Target, DNA polymerase beta domain protein region from Bacteria (possibly one domain of a longer chain): MRRDEVLAILTAHQDEIRAFGVRSLSLFGSVARDEAGPESDIDLLVEFDRPTGLFGLIRLKNFLSELLGRPVDLVTPDGLSDHVRDDALREAIRAA
Binder, a nanobody, which is the baseline at the outset: EVQLVESGGGLVQAGGSLRLSCVASGITLSPGANAWYRQPPGNERDWVATIIRSQTVYADSVKGRFTVSRDNAKNTLYLQMNSLEPEDTATYYCWDRKYGIWGQGTLVTVSS

Co-folded model of the target and the binder:
């Protein structure tokens, strides 16, 4: 999927996304750089406004994958190594 | 056999309008995502508009000028293009997300 399309879809559904307790949702990786092929997974960085368990993360991942029609890799900043986290945060594009 | 067939392209003067159609056969255009993309001469395919369920989203370059719609009874996706500019010249493609298929394209040429 193209970067513009992913961002437009996520923005249009931001109320549903916020209902999962999402403070922010950002696009990073190959789609954010607009370098993704048709088979690329979509990398999303999420911050919650409350502690969220594994089931909450899985529910959100499944919702986003269904919405976008592509597999979503959903991560939190704490789920990344320090080096990878810094790179992801620099390239991230806020979507919701 | 699943296919998408675009039609309605042609030559139009700047400021004019066209309506593109994409008829699906072998599948039902479902409440999933259907999209229009375009490929300007010598360039990559660019996203134009998407309809998901009943929501529509547009690329910034066409917002306010183009309208995507879907008629489920006719199994057809539409793109109404108004206030056309020479920069809108491209081959326009219909896309179905569920099956991951493209149509063959319809050429739109906007002359100044």
């Amino acid at each position: 999927m193209r970067r513009d399309e992913v961002l437009a879809i996520l923005t249009a559904h931001q109320d549903e996304i916020r209902a999962f307790g999402v403070r922010s949702l950002s696009l990073f990786g190959s789609v954010a750089r607009d370098e993704a092929g048709p088979e690329s997974d979509i990398d999303l960085l999420v911050e919650f406004d409350r502690p969220t368990g594994l089931f909450g993360l899985i529910r959100l991942k499944n919702f986003l994958s269904e919405l976008l029609g592509r597999p979503v890799d959903l991560v939190t900043p704490d789920g990344l190594s320090d080096h990878v986290r810094d790179d992801a945060l620099r390239e991230a594009i806020r979507a919701a | 056999e699943v296919q998408l067939v675009e039609s309605g392209g042609g030559l139009v003067q700047a400021g004019g309008s066209l309506r593109l159609s994409c008829v699906a056969s072998g599948i039902t255009l479902s409440p999933g995502a259907n999209a229009w993309y375009r490929q300007p001469p010598g360039n990559e395919r660019d996203w134009v508009a998407t309809i998901i369920r009943s929501q529509t989203v547009y690329a910034d370059s066409v917002k306010g000028r183009f309208t995507v719609s879907r008629d489920n009874a006719k199994n057809t996706l539409y793109l109404q293009m108004n206030s056309l500019e020479p920069e809108d010249t491209a081959t326009y493609y219909c896309w179905d997300r569920k099956y991951g298929i493209w149509g063959q394209g319809t050429l739109v040429t906007v002359s100044s």

Residues are numbered sequentially along each chain as shown, so antibody numbering schemes do not apply. Every verdict here is a prediction that rests on how a modelled interface scores; structures and outcomes alike are computed, not measured.

The site is built mainly from two stretches of target helix, one from Asp4 to Glu16 and one from Phe63 to Leu68, with loop residues such as Met1, Arg2, Pro38 and Gly69 at the edges. It mixes acidic residues (Glu5, Glu16, Glu66) with greasy ones (Ala8, Ile9, Leu67). In the baseline model, the binder's framework residues Tyr37 and Trp47 and its CDR2 residue Thr50 all meet target Glu5. Further along CDR2, Ile52 rests against Ile9, Gln55 hydrogen bonds to His13, and Val57 sits on Ala8. In CDR3, Arg97 lies against Gly69.

Problem: Verdict on the swap of threonine 50 to asparagine, in CDR2?
Solution: Detrimental, by a wide predicted margin; the baseline stands. Thr50 hydrogen bonds to target Glu5, and with Asn50 the model no longer settles on a trustworthy placement. Asparagine can also hydrogen bond, so polarity alone does not explain the loss; its different size and shape may matter.

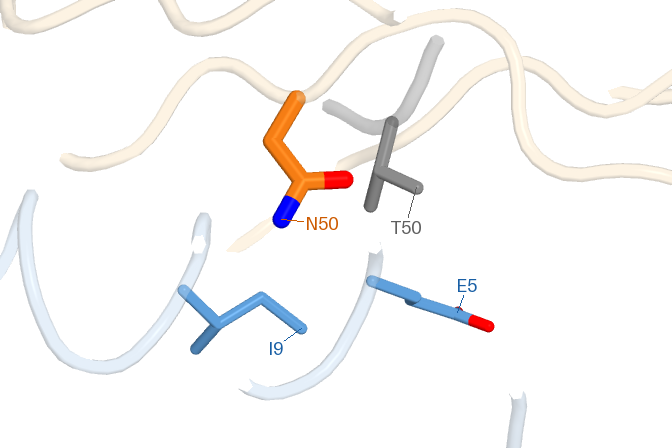
Close-up of threonine 50 to asparagine, old side chain gray, new one orange, with target residues Glu5 and Ile9 in blue. In every panel, a dashed line is a polar contact in that particular model; the text counts only contacts that most of the models share.

Problem: Tag the arginine 53 to tyrosine mutant, also in CDR2, with one of: better, worse, tie.
Solution: Worse, and predicted to be far worse, so the baseline is unchanged. Arg53 only grazes target Glu16, yet the tyrosine mutant has no reliable modelled pose. A likely reason is charge: arginine's positive charge suits an acidic neighbour, and tyrosine has none to offer.

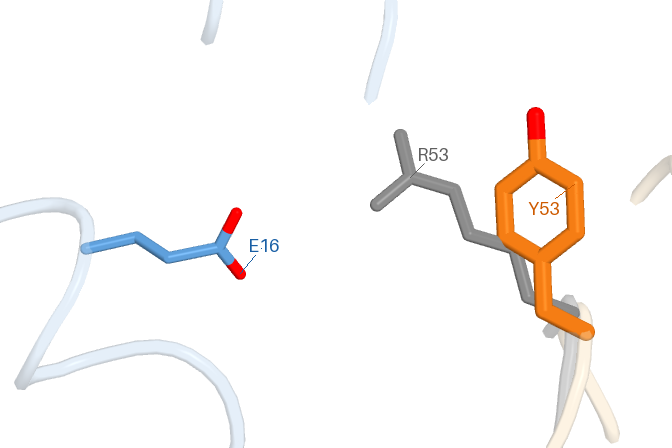
Close-up of arginine 53 to tyrosine, laid onto the earlier design's pose, with target residue Glu16.

Problem: Is it true that a double swap in CDR2, threonine 50 to asparagine with glutamine 55 to arginine, would leave binding to the target unaffected?
Solution: No, binding would drop sharply by prediction, and the baseline holds. Thr50 loses its hydrogen bond to Glu5, Gln55 loses its hydrogen bond and packing at His13, and neither newcomer is placed with confidence. The asparagine swap is predicted to do badly by itself, so this mutant says little about Arg55.

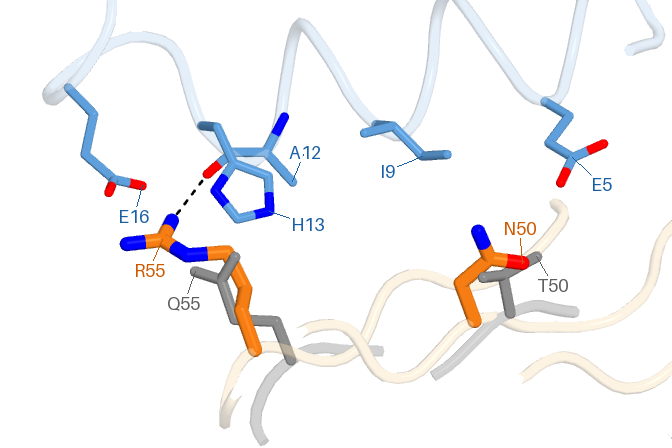
Close-up of threonine 50 to asparagine and glutamine 55 to arginine, with target residues Glu5, Ile9, Ala12, His13 and Glu16.

Problem: Verdict on arginine 97 to leucine, in CDR3?
Solution: Detrimental, again by a large predicted margin; the baseline stays. Arg97 lies against target Gly69, and the model cannot place the leucine mutant dependably. Leucine keeps some greasy bulk but drops the positive charge, which may be what this acidic site misses.

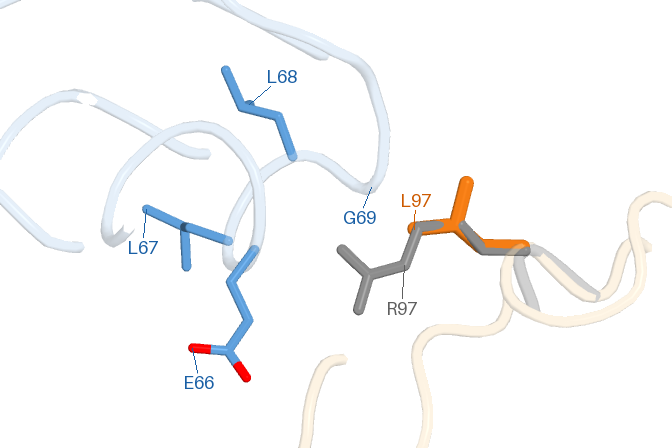
Close-up of arginine 97 to leucine, laid onto the earlier design's pose, with target residues Glu66, Leu67, Leu68 and Gly69.

Problem: Tag the mutant pairing alanine 35 to methionine (CDR1) with arginine 53 to glutamine (CDR2) with one of: better, worse, tie.
Solution: Worse, far worse by prediction, and neither swap is kept. Ala35 comes only marginally near target Glu5, as Arg53 does near Glu16, and the mutant yields no dependable pose. Glutamine is polar but uncharged, so losing the charge near Glu16 may contribute; the pair cannot show how much methionine adds.

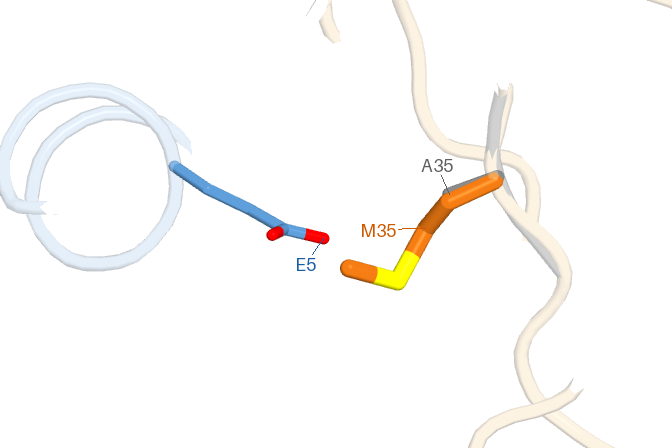
Close-up of alanine 35 to methionine, laid onto the earlier design's pose, with target residue Glu5.

Problem: Is it true that isoleucine 52 to tyrosine, in CDR2, would leave binding to the target unaffected?
Solution: No, binding would fall a long way, the model predicts, and the baseline remains. Ile52 rests on target Ile9, one greasy side chain against another. Tyr52 has no trusted position, perhaps because a large ring with a polar hydroxyl suits that spot poorly.

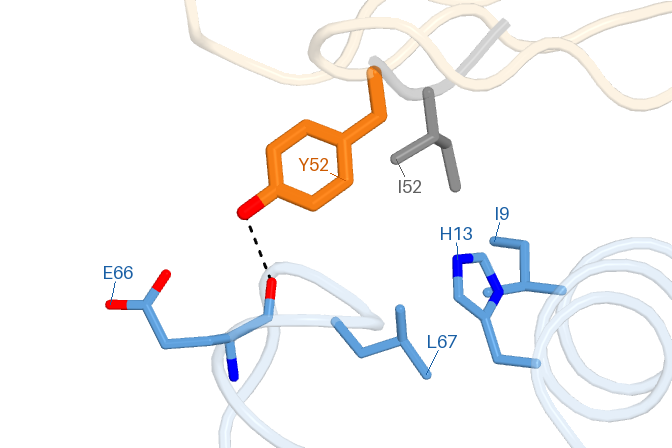
Close-up of isoleucine 52 to tyrosine, with target residues Ile9, His13, Glu66 and Leu67.

Problem: Verdict on arginine 97 to asparagine, in CDR3?
Solution: Detrimental, with a large predicted loss; the baseline is untouched. The packing of Arg97 on Gly69 gives way to a mutant without a credible pose. Asparagine is polar where leucine is greasy, but both are shorter than arginine and uncharged, which fits the idea that length and charge count here.

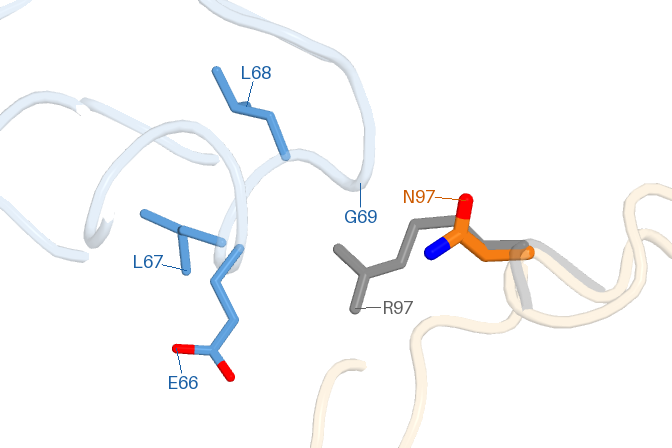
Close-up of arginine 97 to asparagine, laid onto the earlier design's pose, with target residues Glu66, Leu67, Leu68 and Gly69.

Problem: Tag the mutant carrying glutamine 55 to threonine (CDR2) and lysine 98 to arginine (CDR3) with one of: better, worse, tie.
Solution: Better, by prediction, and both swaps enter the baseline. Thr55 keeps the packing on target His13 but gives up glutamine's hydrogen bond, while residue 98 has no lasting contact before or after. These contacts do not explain the gain, and the two swaps cannot be credited separately.

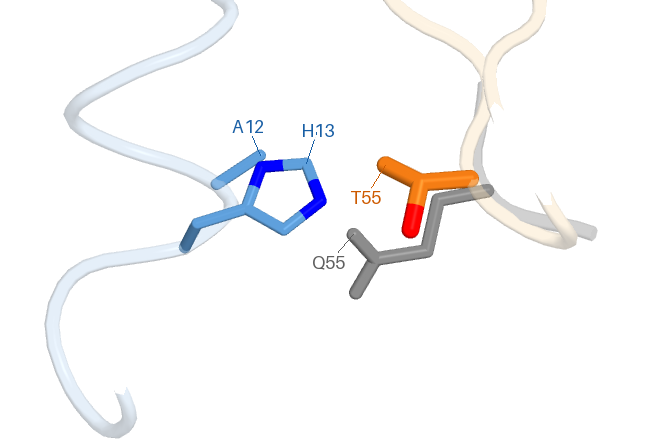
Close-up of glutamine 55 to threonine, with target residues Ala12 and His13.

Problem: Is it true that isoleucine 52 to valine, in CDR2, would leave binding to the target unaffected?
Solution: No, predicted binding would rise, and Val52 joins the baseline. In the current model Ile52 packs on target Leu67; Val52 packs on Ile9 instead. Valine is slightly smaller but just as nonpolar, so it may fit this greasy patch more easily.

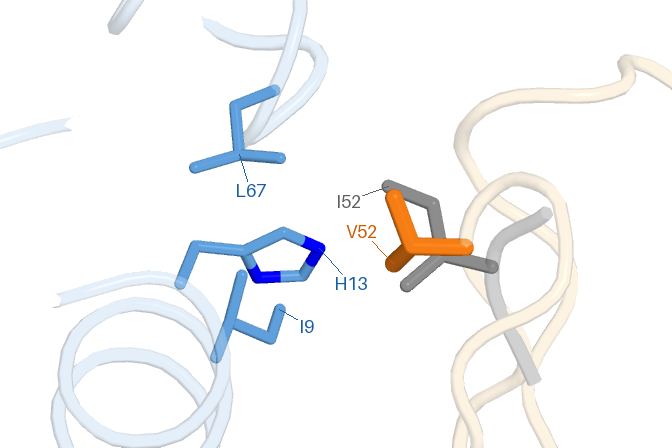
Close-up of isoleucine 52 to valine, with target residues Ile9, His13 and Leu67.

Problem: Verdict on arginine 97 to methionine, in CDR3?
Solution: Detrimental, by a wide predicted margin; the baseline keeps its arginine. Arg97 now packs on target Met1, Gly69 and Arg70 and forms a salt bridge with Glu5. The methionine mutant has no pose worth trusting. Methionine is long and flexible but uncharged, so it cannot replace that salt bridge, which may explain the loss.

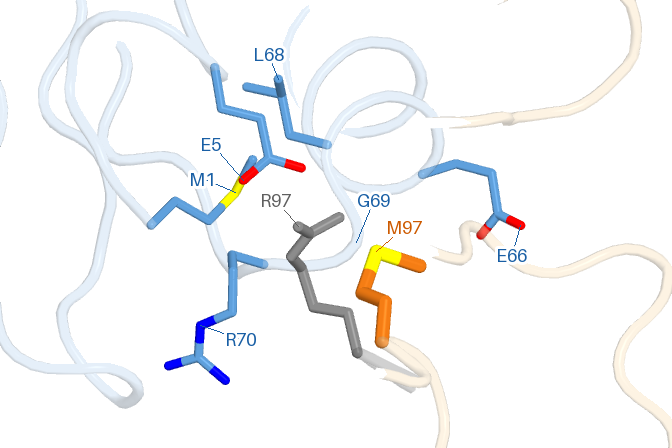
Close-up of arginine 97 to methionine, laid onto the earlier design's pose, with target residues Met1, Glu5, Glu66, Leu68, Gly69 and Arg70.

Problem: Tag the arginine 98 to valine mutant, in CDR3, with one of: better, worse, tie.
Solution: Worse, the model predicts, though not drastically, and Arg98 stays in the baseline. Arg98 now makes a salt bridge with target Glu66, while Val98 finds no stable partner. An uncharged side chain cannot pair with the glutamate, which probably accounts for the drop.

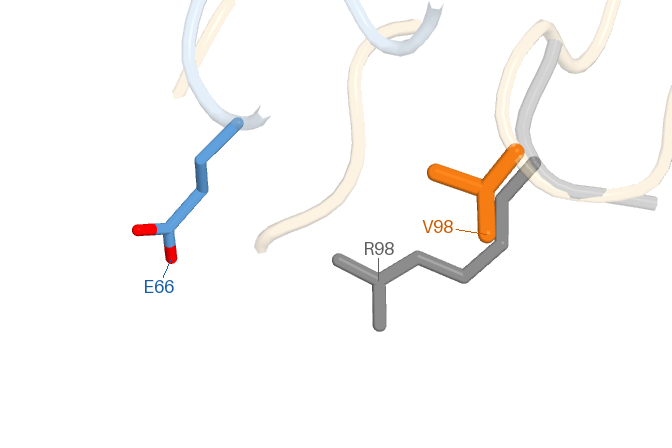
Close-up of arginine 98 to valine, with target residue Glu66.

Problem: Is it true that valine 57 to phenylalanine, in CDR2, would leave binding to the target unaffected?
Solution: No, binding would drop steeply by prediction, and the baseline stands. Val57 packs on target Ala8 and Ile9; Phe57 leaves the model without a sure placement. Both side chains are greasy, so the ring's extra bulk is the likelier difficulty.

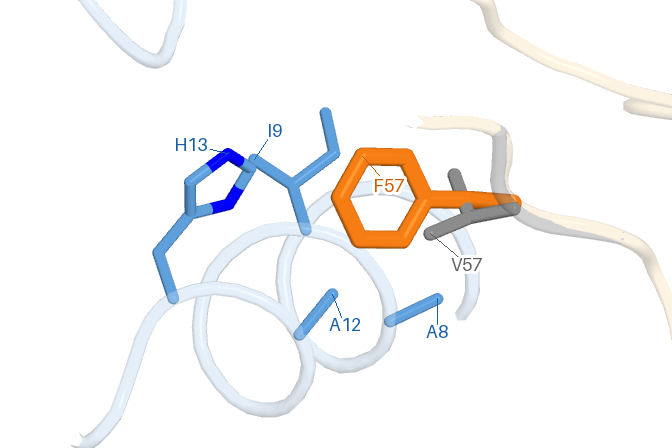
Close-up of valine 57 to phenylalanine, laid onto the earlier design's pose, with target residues Ala8, Ile9, Ala12 and His13.

Problem: Verdict on threonine 50 to alanine together with valine 57 to tyrosine, both in CDR2?
Solution: Detrimental, by a plain rather than large predicted margin; neither swap is adopted. Tyr57 packs on target Ile9, Ala12 and His13 and hydrogen bonds to His13, but leaves Ala8. Ala50, unable to hydrogen bond through its side chain, hardly meets Glu5. Elsewhere, Tyr37, Trp47 and Trp95 pick up contacts, while Arg53 loses a salt bridge with Glu16 and Thr55 its packing on His13. The losses may outweigh the gains, but the two swaps cannot be judged apart.

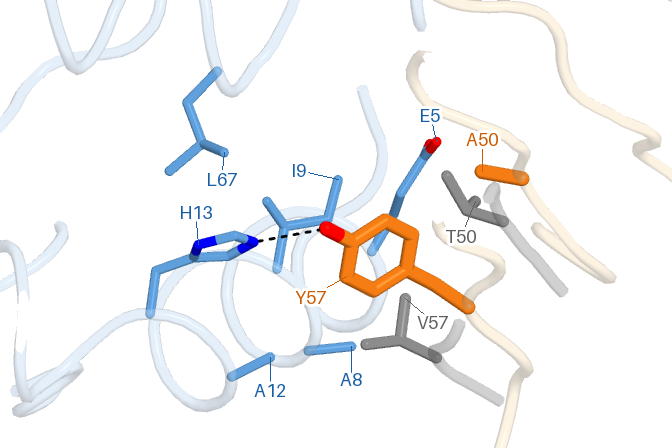
Close-up of threonine 50 to alanine and valine 57 to tyrosine, with target residues Glu5, Ala8, Ile9, Ala12, His13 and Leu67.

Problem: Tag the arginine 53 to serine mutant, in CDR2, with one of: better, worse, tie.
Solution: Worse, and far worse by prediction; the baseline retains Arg53. Its salt bridge with target Glu16 disappears, and Ser53 makes no lasting contact. Serine is short and uncharged, so it probably cannot answer the glutamate.

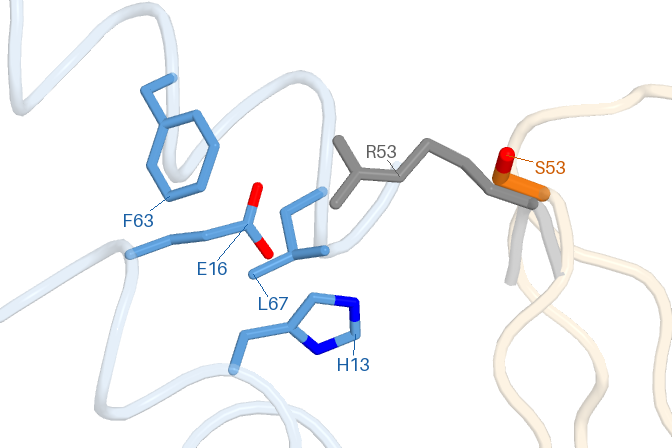
Close-up of arginine 53 to serine, with target residues His13, Glu16, Phe63 and Leu67.

Problem: Is it true that alanine 33 to proline, in CDR1, would leave binding to the target unaffected?
Solution: No, binding would rise markedly by prediction, and Pro33 enters the baseline. Ala33 has no steady contact; Pro33 packs on target Met1, Leu68 and Gly69. Arg97 gives up its salt bridge with Glu5 and its packing on Gly69, but its side chain hydrogen bonds to the backbone of Pro38 and Ser40, and its own backbone bonds to Arg70. Proline's larger nonpolar surface may favour the new packing.

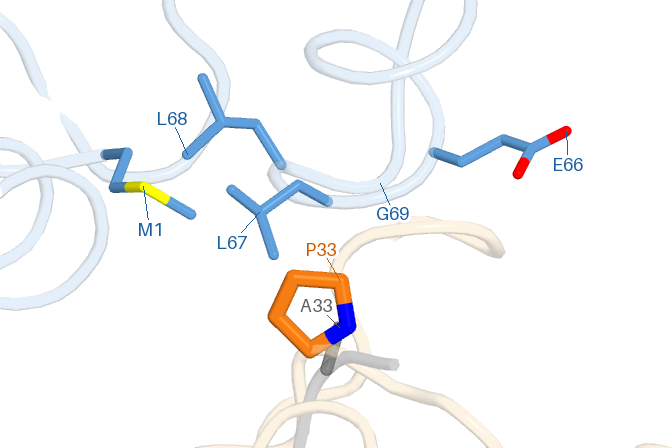
Close-up of alanine 33 to proline, with target residues Met1, Glu66, Leu67, Leu68 and Gly69.

Problem: Verdict on valine 52 to histidine (CDR2) together with tryptophan 95 to serine (CDR3)?
Solution: Detrimental, by a large predicted margin; the baseline keeps Val52 and Trp95. His52 still packs on target Leu67 and adds packing and a hydrogen bond at Glu66. Trp95, however, packs on Pro38 and Glu39, and Ser95 holds nothing steadily. Arg53 also shifts its salt bridge from Glu16 to Glu66, Pro33 leaves Met1 and Thr50 stops packing on Glu5. Losing tryptophan's broad aromatic surface may hurt, but the pair does not isolate it.

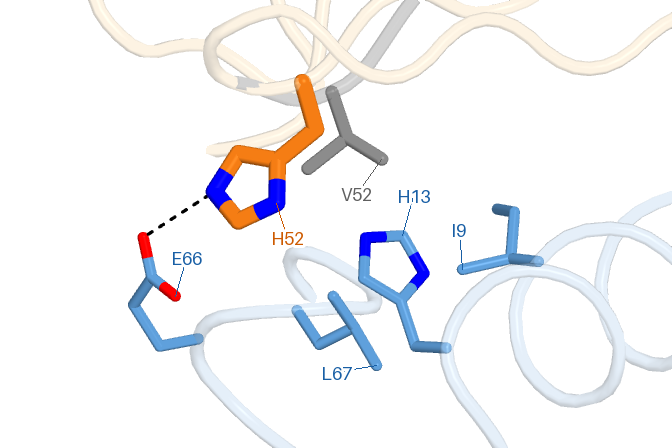
Close-up of valine 52 to histidine, with target residues Ile9, His13, Glu66 and Leu67.

Problem: Tag the proline 33 to threonine mutant, in CDR1, with one of: better, worse, tie.
Solution: Worse, by a large predicted margin, so Pro33 remains. Its packing on target Met1, Leu68 and Gly69 shrinks to glancing contact with Glu66, Leu67 and Gly69. Arg97 regains its Glu5 salt bridge and Gly69 packing but loses the hydrogen bonds to Pro38, Ser40 and Arg70. Threonine's polar hydroxyl may suit this nonpolar contact less well.

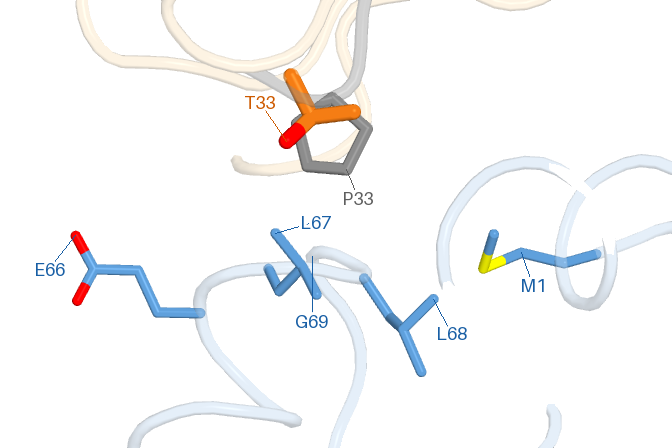
Close-up of proline 33 to threonine, with target residues Met1, Glu66, Leu67, Leu68 and Gly69.

The last baseline is the overall best, predicted to bind far better than the starting design. It carries Pro33, Val52, Thr55 and Arg98: EVQLVESGGGLVQAGGSLRLSCVASGITLSPGPNAWYRQPPGNERDWVATIVRSTTVYADSVKGRFTVSRDNAKNTLYLQMNSLEPEDTATYYCWDRRYGIWGQGTLVTVSS

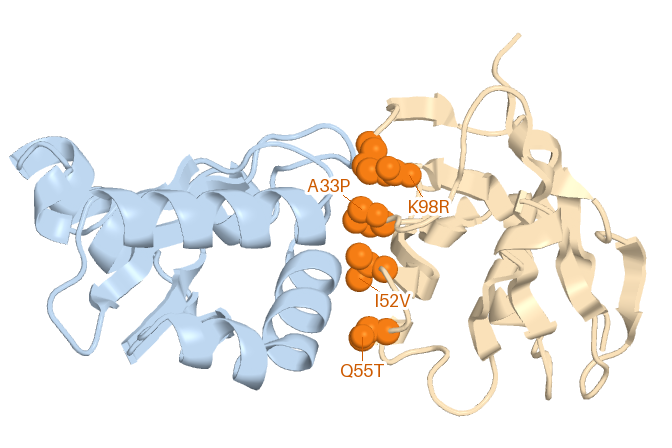
The whole final complex, target pale blue and binder pale orange, with the side chains that differ from the start as orange spheres.

What does this target want from a binder? The predictions favour positive charge facing its acidic helices. At position 53, arginine pairs with Glu16, and tyrosine and serine each fare far worse. At 97, arginine outdoes leucine, asparagine and methionine, though all three were tried before Pro33 arrived and rearranged its contacts. At 98, arginine is preferred to valine.

The greasy patches seem to want compact nonpolar side chains: proline at 33, rather than alanine or threonine; valine at 52, rather than isoleucine or tyrosine; and valine at 57, rather than phenylalanine. Threonine at 50 keeps its hydrogen bond to Glu5, and asparagine is a poor substitute.

Some lessons stay tentative because swaps came together: threonine at 55, tryptophan at 95, and the harm from alanine at 50 or tyrosine at 57. Framework residues Tyr37, Arg45 and Trp47 also contact the target in the final model, but no swap tests them. On these predictions, the things to avoid are uncharged replacements for the arginines at 53, 97 and 98, and bulky rings at 52 and 57.